Side-chain choices for a nanobody against head decoration protein

This site on head decoration protein poses a mixed chemical problem. Small polar and nonpolar side chains sit beside acidic ones on its strands, while the adjoining loops present proline, leucine and charges of both signs. A binder has to cover the greasy parts while paying for any water it strips from the polar ones.

Target sequence: MAIKKNVVLASTGATAGYHVIGNVSIDVLSGTTVASINSYVSEETHKAGKQALQLSASIAVEGVPEENEGAVSYIHRRLIEAKPADDKPVAGQPTLYNALDRYMLAGGVIVA

Starting nanobody (VHH) sequence: QVQLVESGGGMVQPGGSLRLSCAASGFDFIFSWLHWVRRAPGKGPEWVSTIFASLNFISYADSVEGRFTISRDNAKNTLYLQMNSLKPEDTALYYCAKSKWRGDRKVIDYWGQGTQVTVSS

Computed backbone of the complex, before any changes:
Amino acid sequence: MAIKKNVVLASTGATAGYHVIGNVSIDVLSGTTVASINSYVSEETHKAGKQALQLSASIAVEGVPEENEGAVSYIHRRLIEAKPADDKPVAGQPTLYNALDRYMLAGGVIVA
Amino acid sequence: QVQLVESGGGMVQPGGSLRLSCAASGFDFIFSWLHWVRRAPGKGPEWVSTIFASLNFISYADSVEGRFTISRDNAKNTLYLQMNSLKPEDTALYYCAKSKWRGDRKVIDYWGQGTQVTVSS
């Protein structure tokens, strides 16, 4: 399972089209899920065993999987969610980076 | 009542090191998102680093990665920033900060008063 979406990576300027979840961590007390993401040029380069353009970058989401929802399915569902219309800079607040934008994969296509 | 108290700032020559501390109280330290943020003279706040110890989440701004190390001591409710290979561009007031979720974004809800770091020859 992976997400297909063309994303220009800020670190290199290269376009990654195929994003594979490395791990998923869930903290029930804080209601937080964190995923590591490995981004490849394409599905073909991943299947051929080529190196990722970006390894182990993390995205955190607010929430935990629903009862009987698998963690992998959950994070794929959440990562492709559309950016909220009210997601705007707040005066006096720095941009708090996790290395990756929360909505980097918004509108992506989940593939088997 | 949430309190964040920074210490460990000072003057240092380029290439030097400093270790900042942040004593925290009034909230659940282990299950909170904690940050270092700095403000250079005449500039807005700049994010430096984030830690969430429960999930071993650590992240750095590109400008400090490889030189700065964020860490925590849960027994002492204390956040640290080890700053190595300091540059004049690192001169700023350094704040310890706590955030909360607002939707799917984190926003800072509490700041310390800051500790001054000055890097000059």

The interfaces here are computer models, and every effect on binding is predicted from them rather than measured. Numbering runs sequentially along each chain, without an antibody scheme. All replacements are in the binder, and each design is compared with the reference, meaning the best variant so far.

1. In the starting binder, W to N at position 101 leaves predicted binding about the same. This CDR3 tryptophan lies against target strand residues A60, V61 and E62. Asparagine reaches only E62 but hydrogen bonds to it, and nearby CDR3 residues pick up contacts, which may offset the lost surface. The reference keeps W101.

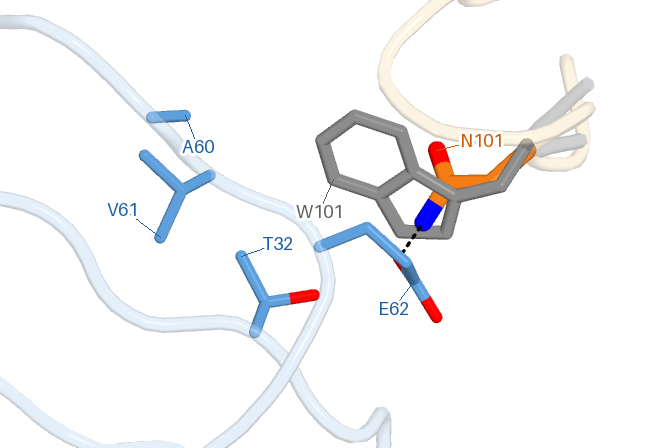
W to N at position 101 beside target T32, A60, V61 and E62, with the old side chain gray, the new one orange and target residues blue. Dashes in these pictures mark polar contacts in a single prediction; some don't hold up in repeat predictions, and the text doesn't count them.

2. The variant with D to V at position 104 gives predicted affinity parity. The CDR3 aspartate forms salt bridges with target R78 and R102 and a hydrogen bond with Y103, but also sits near the target's acidic E62 and E81. Valine only grazes target P84 and Y103, so attraction and repulsion may disappear together. D104 stays.

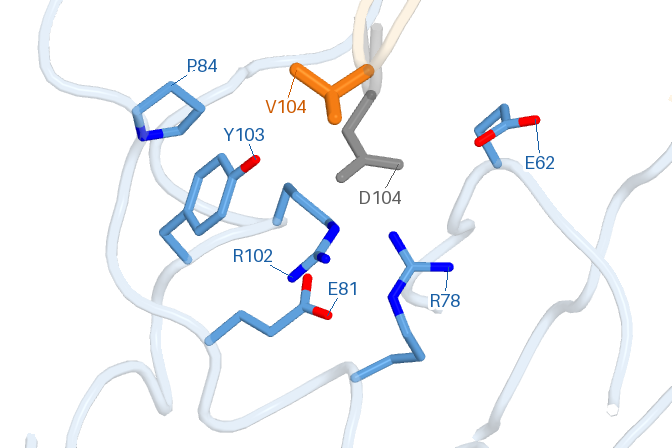
D to V at position 104, with target E62, R78, E81, P84, R102 and Y103.

3. Predicted affinity after F to L at position 52 is greatly improved. In CDR2, phenylalanine contacts target D27, S30 and T32. Leucine keeps the latter two and clears D27, while binder W33 gains a hydrogen bond to target T32. A smaller nonpolar group plausibly fits here without crowding the carboxylate. This design becomes the reference.

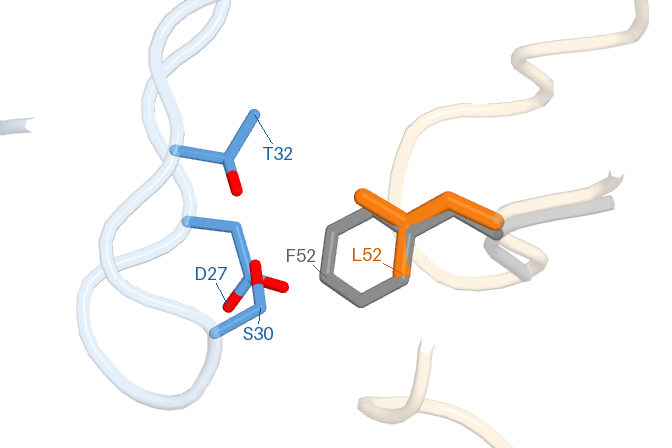
F to L at position 52, with target D27, S30 and T32.

4. In modelled binding, S to I at position 99 is a large step backward. The CDR3 serine just brushes target L96, and isoleucine finds no stable partner. Binder F31, L52 and L55 lose contacts with target D27, S30 and T32, respectively, suggesting that the branched side chain disturbs neighbouring loops. S99 is retained.

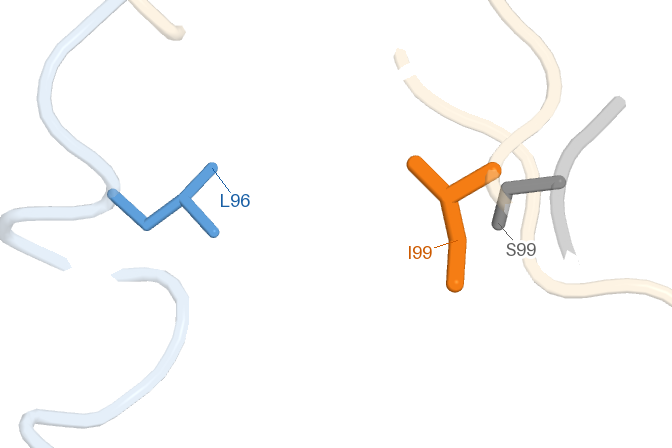
S to I at position 99, near target L96.

5. In this binder, H to F at position 35 reduces predicted binding. Either CDR1 ring rests against target L96, although binder L55 loses touch with target T32. The contacts explain little, but histidine's smaller, polar ring may suit the surrounding binder structure better. H35 stays.

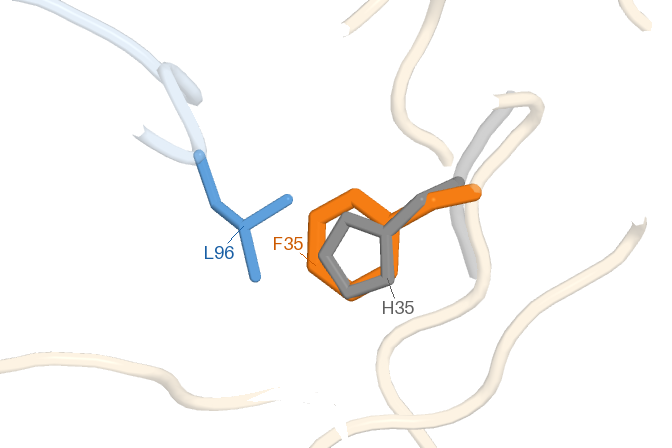
H to F at position 35, beside target L96.

6. The variant with K to L at position 106 shows a predicted affinity gain. Both CDR3 side chains contact target L96, and no other contacts change. Leucine probably offers that hydrophobic loop residue a better partner, with no charge to keep hydrated. L106 joins L52 in the reference.

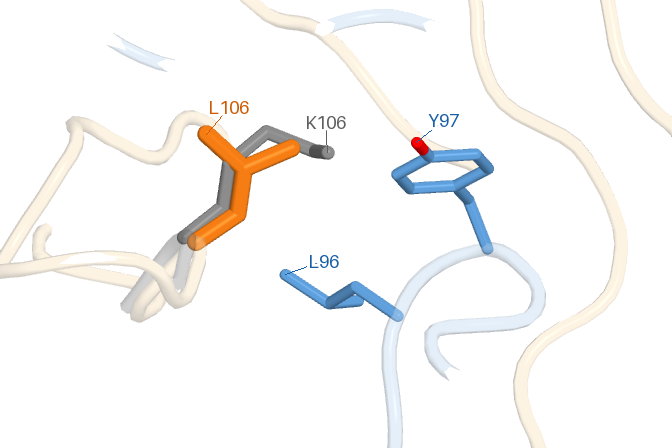
K to L at position 106, with target L96 and Y97.

7. Computed affinity after F to L at position 31 is reduced. The CDR1 ring spans target D27 and L29, whereas leucine meets L29 and S30. Binder W33 and W101 also lose their hydrogen bonds to target T32. A flat ring reaching D27 may help seat this part of the interface. The replacement is dropped.

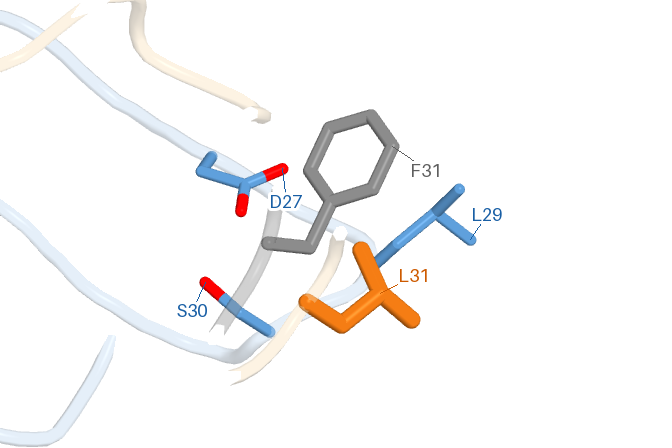
F to L at position 31, with target D27, L29 and S30.

8. In predicted binding, F to H at position 31 together with W to F at position 33 is an improvement over the reference. Histidine preserves the packing against target D27 and L29 and adds a hydrogen bond to D27. Also in CDR1, the smaller F33 still touches target T32 but gives up tryptophan's hydrogen bond to it and the contact with target A60. A polar ring beside a carboxylate makes chemical sense, but neither replacement is tested alone, so the credit belongs to the pair. Both are carried forward.

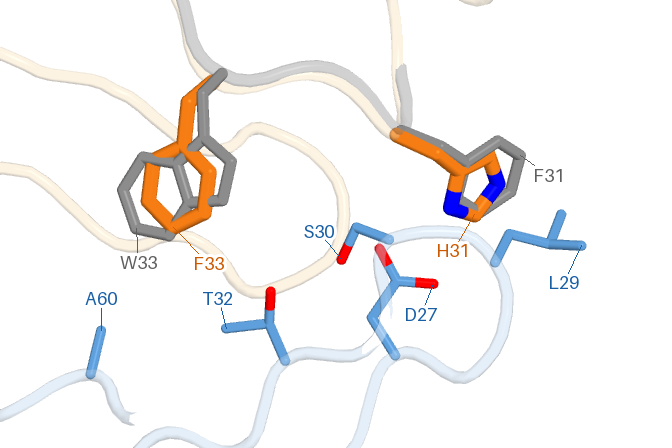
F to H at position 31 and W to F at position 33, with target D27, L29, S30, T32 and A60.

9. Combining R to E at position 105 with L to R at position 106 reduces predicted binding. In CDR3, R105 lies along target D87, K88 and V90, with a salt bridge to D87 and a hydrogen bond to the K88 backbone. Glutamate loses all this and brings a like charge near D87. The new R106 still contacts target L96 and hydrogen bonds to its backbone. The charge reversal is a likely cause, though restoring a charge at 106 could also cost something. Neither is kept.

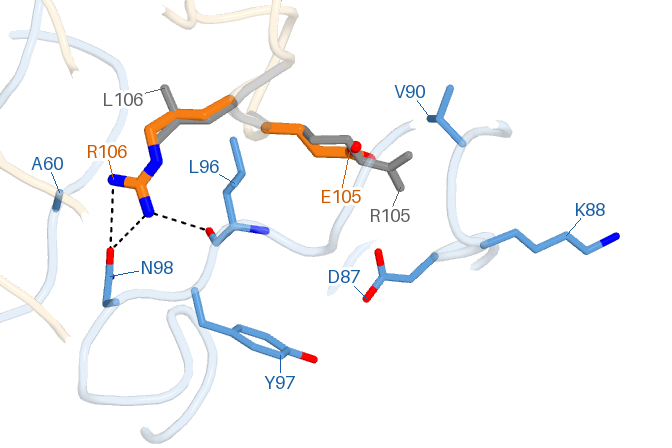
R to E at position 105 and L to R at position 106, with target residues including D87, K88, V90 and L96.

10. The variant with F to Y at position 57 comes out near parity in predicted affinity. Both CDR2 rings cover target V34, S58 and A60. Tyrosine loses the contact with target Y97, and its hydroxyl makes no hydrogen bond across the interface, so it appears merely tolerated. F57 stays.

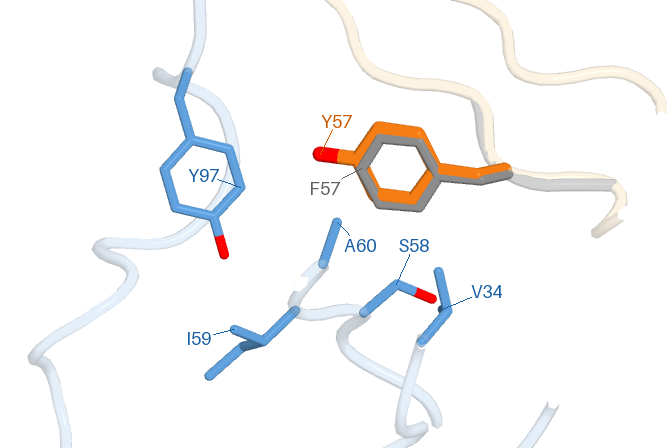
F to Y at position 57, with target V34, S58, I59, A60 and Y97.

11. Predicted affinity after L to Y at position 55 is sharply reduced. This CDR2 leucine nestles among target strand residues S25, I26, D27, T32 and V34. Tyrosine hydrogen bonds to target N23 but retains only S25 and V34 from that patch, and binder L52 and S54 lose packing too. The long, rigid ring probably cannot settle where leucine does. L55 remains.

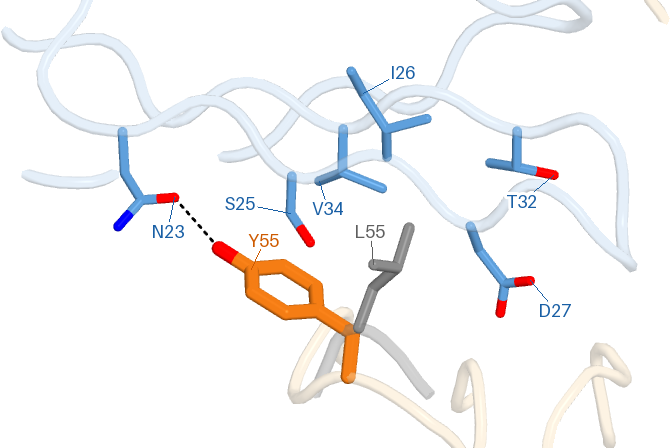
L to Y at position 55, with target N23, S25, I26, D27, T32 and V34.

12. In computed binding, L to M at position 34 plus W to F at position 101 is a step backward. Neither residue at CDR1 position 34 has a lasting target contact. At 101, phenylalanine lies against target T32, V61 and E62 but cannot supply the hydrogen bond that tryptophan now donates to T32. That loss may matter, though this design alone cannot separate the two replacements. Both are dropped.

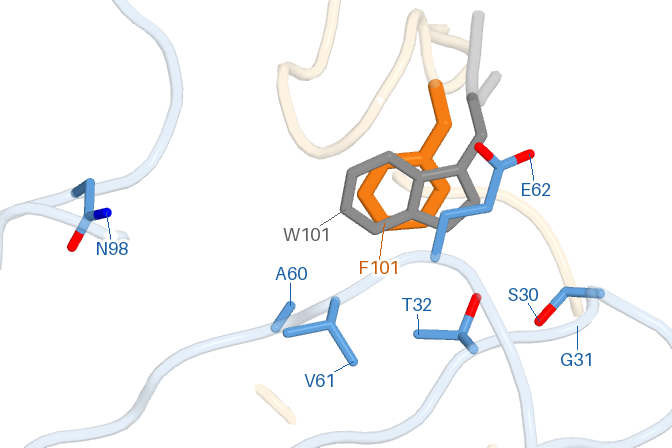
W to F at position 101, with target residues including T32, A60, V61 and E62.

13. In this binder, L to F at position 52 weakens predicted binding. The ring leaves leucine's contact with target T32 and leans on D27 and S30, while binder S54 stops packing against D27. This agrees with design 3 and suggests that the preference for leucine survives the changes in CDR1. L52 stays.

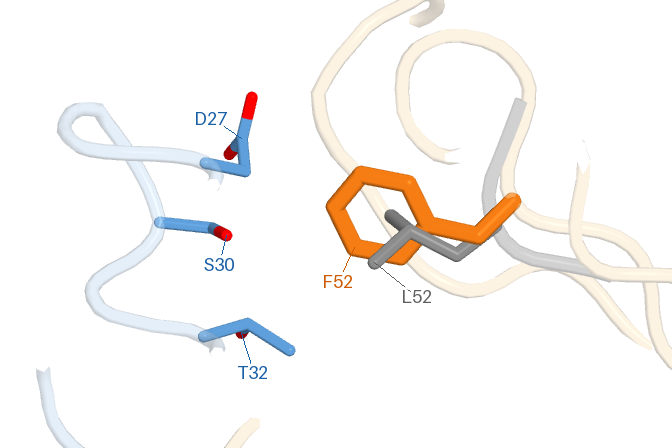
L to F at position 52, with target D27, S30 and T32.

14. The variant with V to I at position 107 gives parity in modelled affinity. The longer CDR3 side chain keeps valine's contact with target Q93 and also reaches V90. That extra loop contact apparently adds too little to matter, and the reference keeps V107.

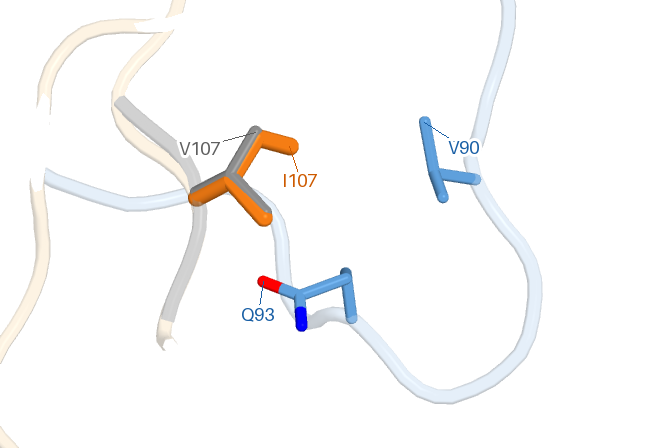
V to I at position 107, with target V90 and Q93.

15. Expected affinity after W to F at position 101 alone is reduced. As in design 12, contact with target V61 and E62 persists, the hydrogen bond to T32 gives way to simple packing, and binder F57 loses target A60. New interactions from binder D104 to target E62 and R102 do not make up the difference. This replacement thus incurs a loss without M34, plausibly because the indole NH is missing. W101 is retained.

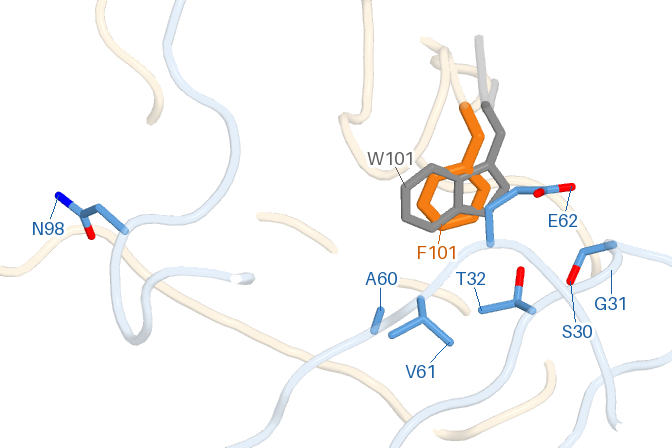
W to F at position 101, shown against target residues including S30, G31, T32, V61 and E62.

16. For predicted binding, G to H at position 103 is neither a gain nor a loss. Both residues only skim target E62, although neighbouring binder D104 gains hydrogen bonds to it. This CDR3 position seems to have room for a ring but little for it to grip. G103 stays.

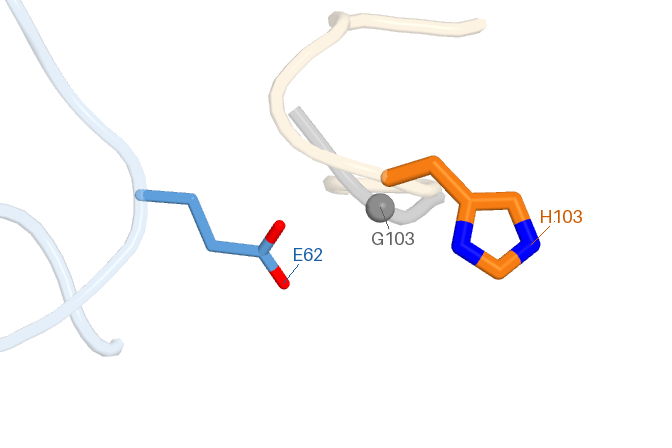
G to H at position 103, near target E62.

17. In this binder, L to E at position 52 lowers predicted binding. Leucine's packing against target T32 disappears, and a carboxylate arrives close to target D27, which also loses its packing with binder S54. Charge repulsion and lost nonpolar contact are the likely costs. The reference is unchanged.

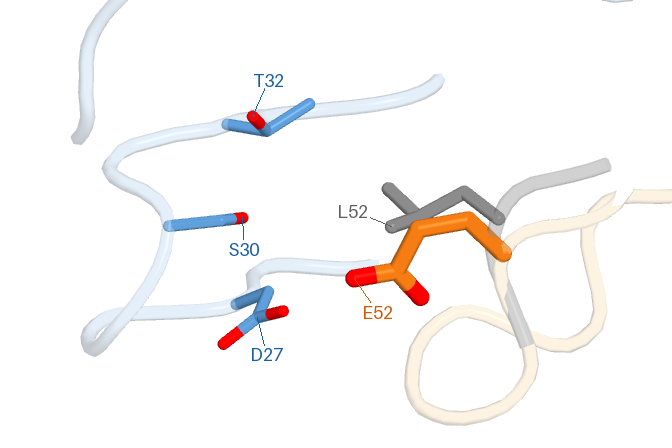
L to E at position 52, with target D27, S30 and T32.

18. The variant with W to K at position 101 shows a large predicted affinity loss. Lysine still touches target E62 and hydrogen bonds to the backbone of target S30 and G31, but gives up the T32 bond and the V61 contact. Those backbone bonds may not repay the cost of partly burying a charge. Lost bulk alone is a weaker explanation, since neutral asparagine is tolerated in design 1, albeit in a different background. W101 stays.

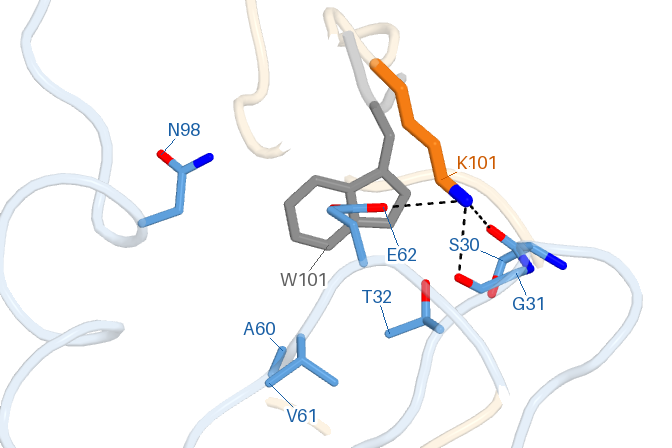
W to K at position 101, with target residues including S30, G31, T32, V61 and E62.

19. Predicted affinity after L to D at position 52 is greatly reduced. Like glutamate, aspartate loses target T32 and sets a negative charge beside target D27. Its shorter chain may leave less freedom to turn that charge away, though the contacts do not explain the larger penalty. L52 is kept.

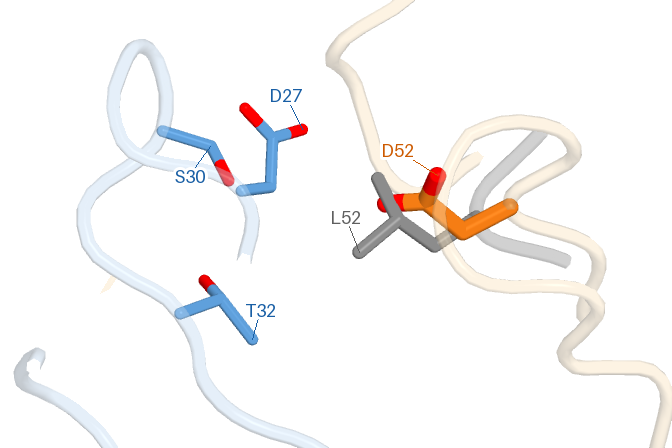
L to D at position 52, with target D27, S30 and T32.

The best of the series is design 8, which carries H31, F33, L52 and L106. It is predicted to bind far better than the starting nanobody, and its interface is modelled with confidence.

Its sequence: QVQLVESGGGMVQPGGSLRLSCAASGFDFIHSFLHWVRRAPGKGPEWVSTILASLNFISYADSVEGRFTISRDNAKNTLYLQMNSLKPEDTALYYCAKSKWRGDRLVIDYWGQGTQVTVSS

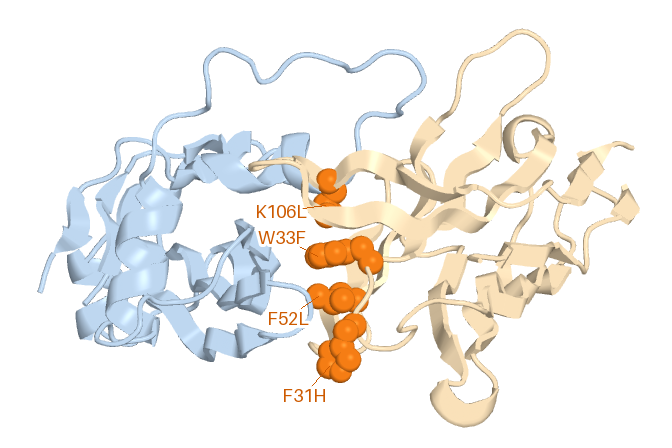
The whole final complex, with the target pale blue, the binder pale orange and side chains that differ from the start as orange spheres.

Around target D27 and T32, the predictions favor compact, uncharged packing from leucines at binder positions 52 and 55. They also favor H31 and F33 as a pair, with the histidine hydrogen bonding to target D27. Along the neighbouring strand surface, binder position 57 accepts phenylalanine or tyrosine, and position 101 appears to suit a neutral hydrogen bond donor, tryptophan in the best design.

On the target's loops, the predictions favor leucine over lysine at binder position 106, against target L96. The best model also pairs binder R105 with target D87 and covers target P94 and L96 with binder H35, I108 and framework residues V37, P45, W47 and W111. The replacements tried at 103, 104 and 107 make little difference.

The predictions argue against acids or phenylalanine at 52, tyrosine at 55, isoleucine at 99, lysine or phenylalanine at 101, leucine at 31, phenylalanine at 35, and the combination of E105 with R106.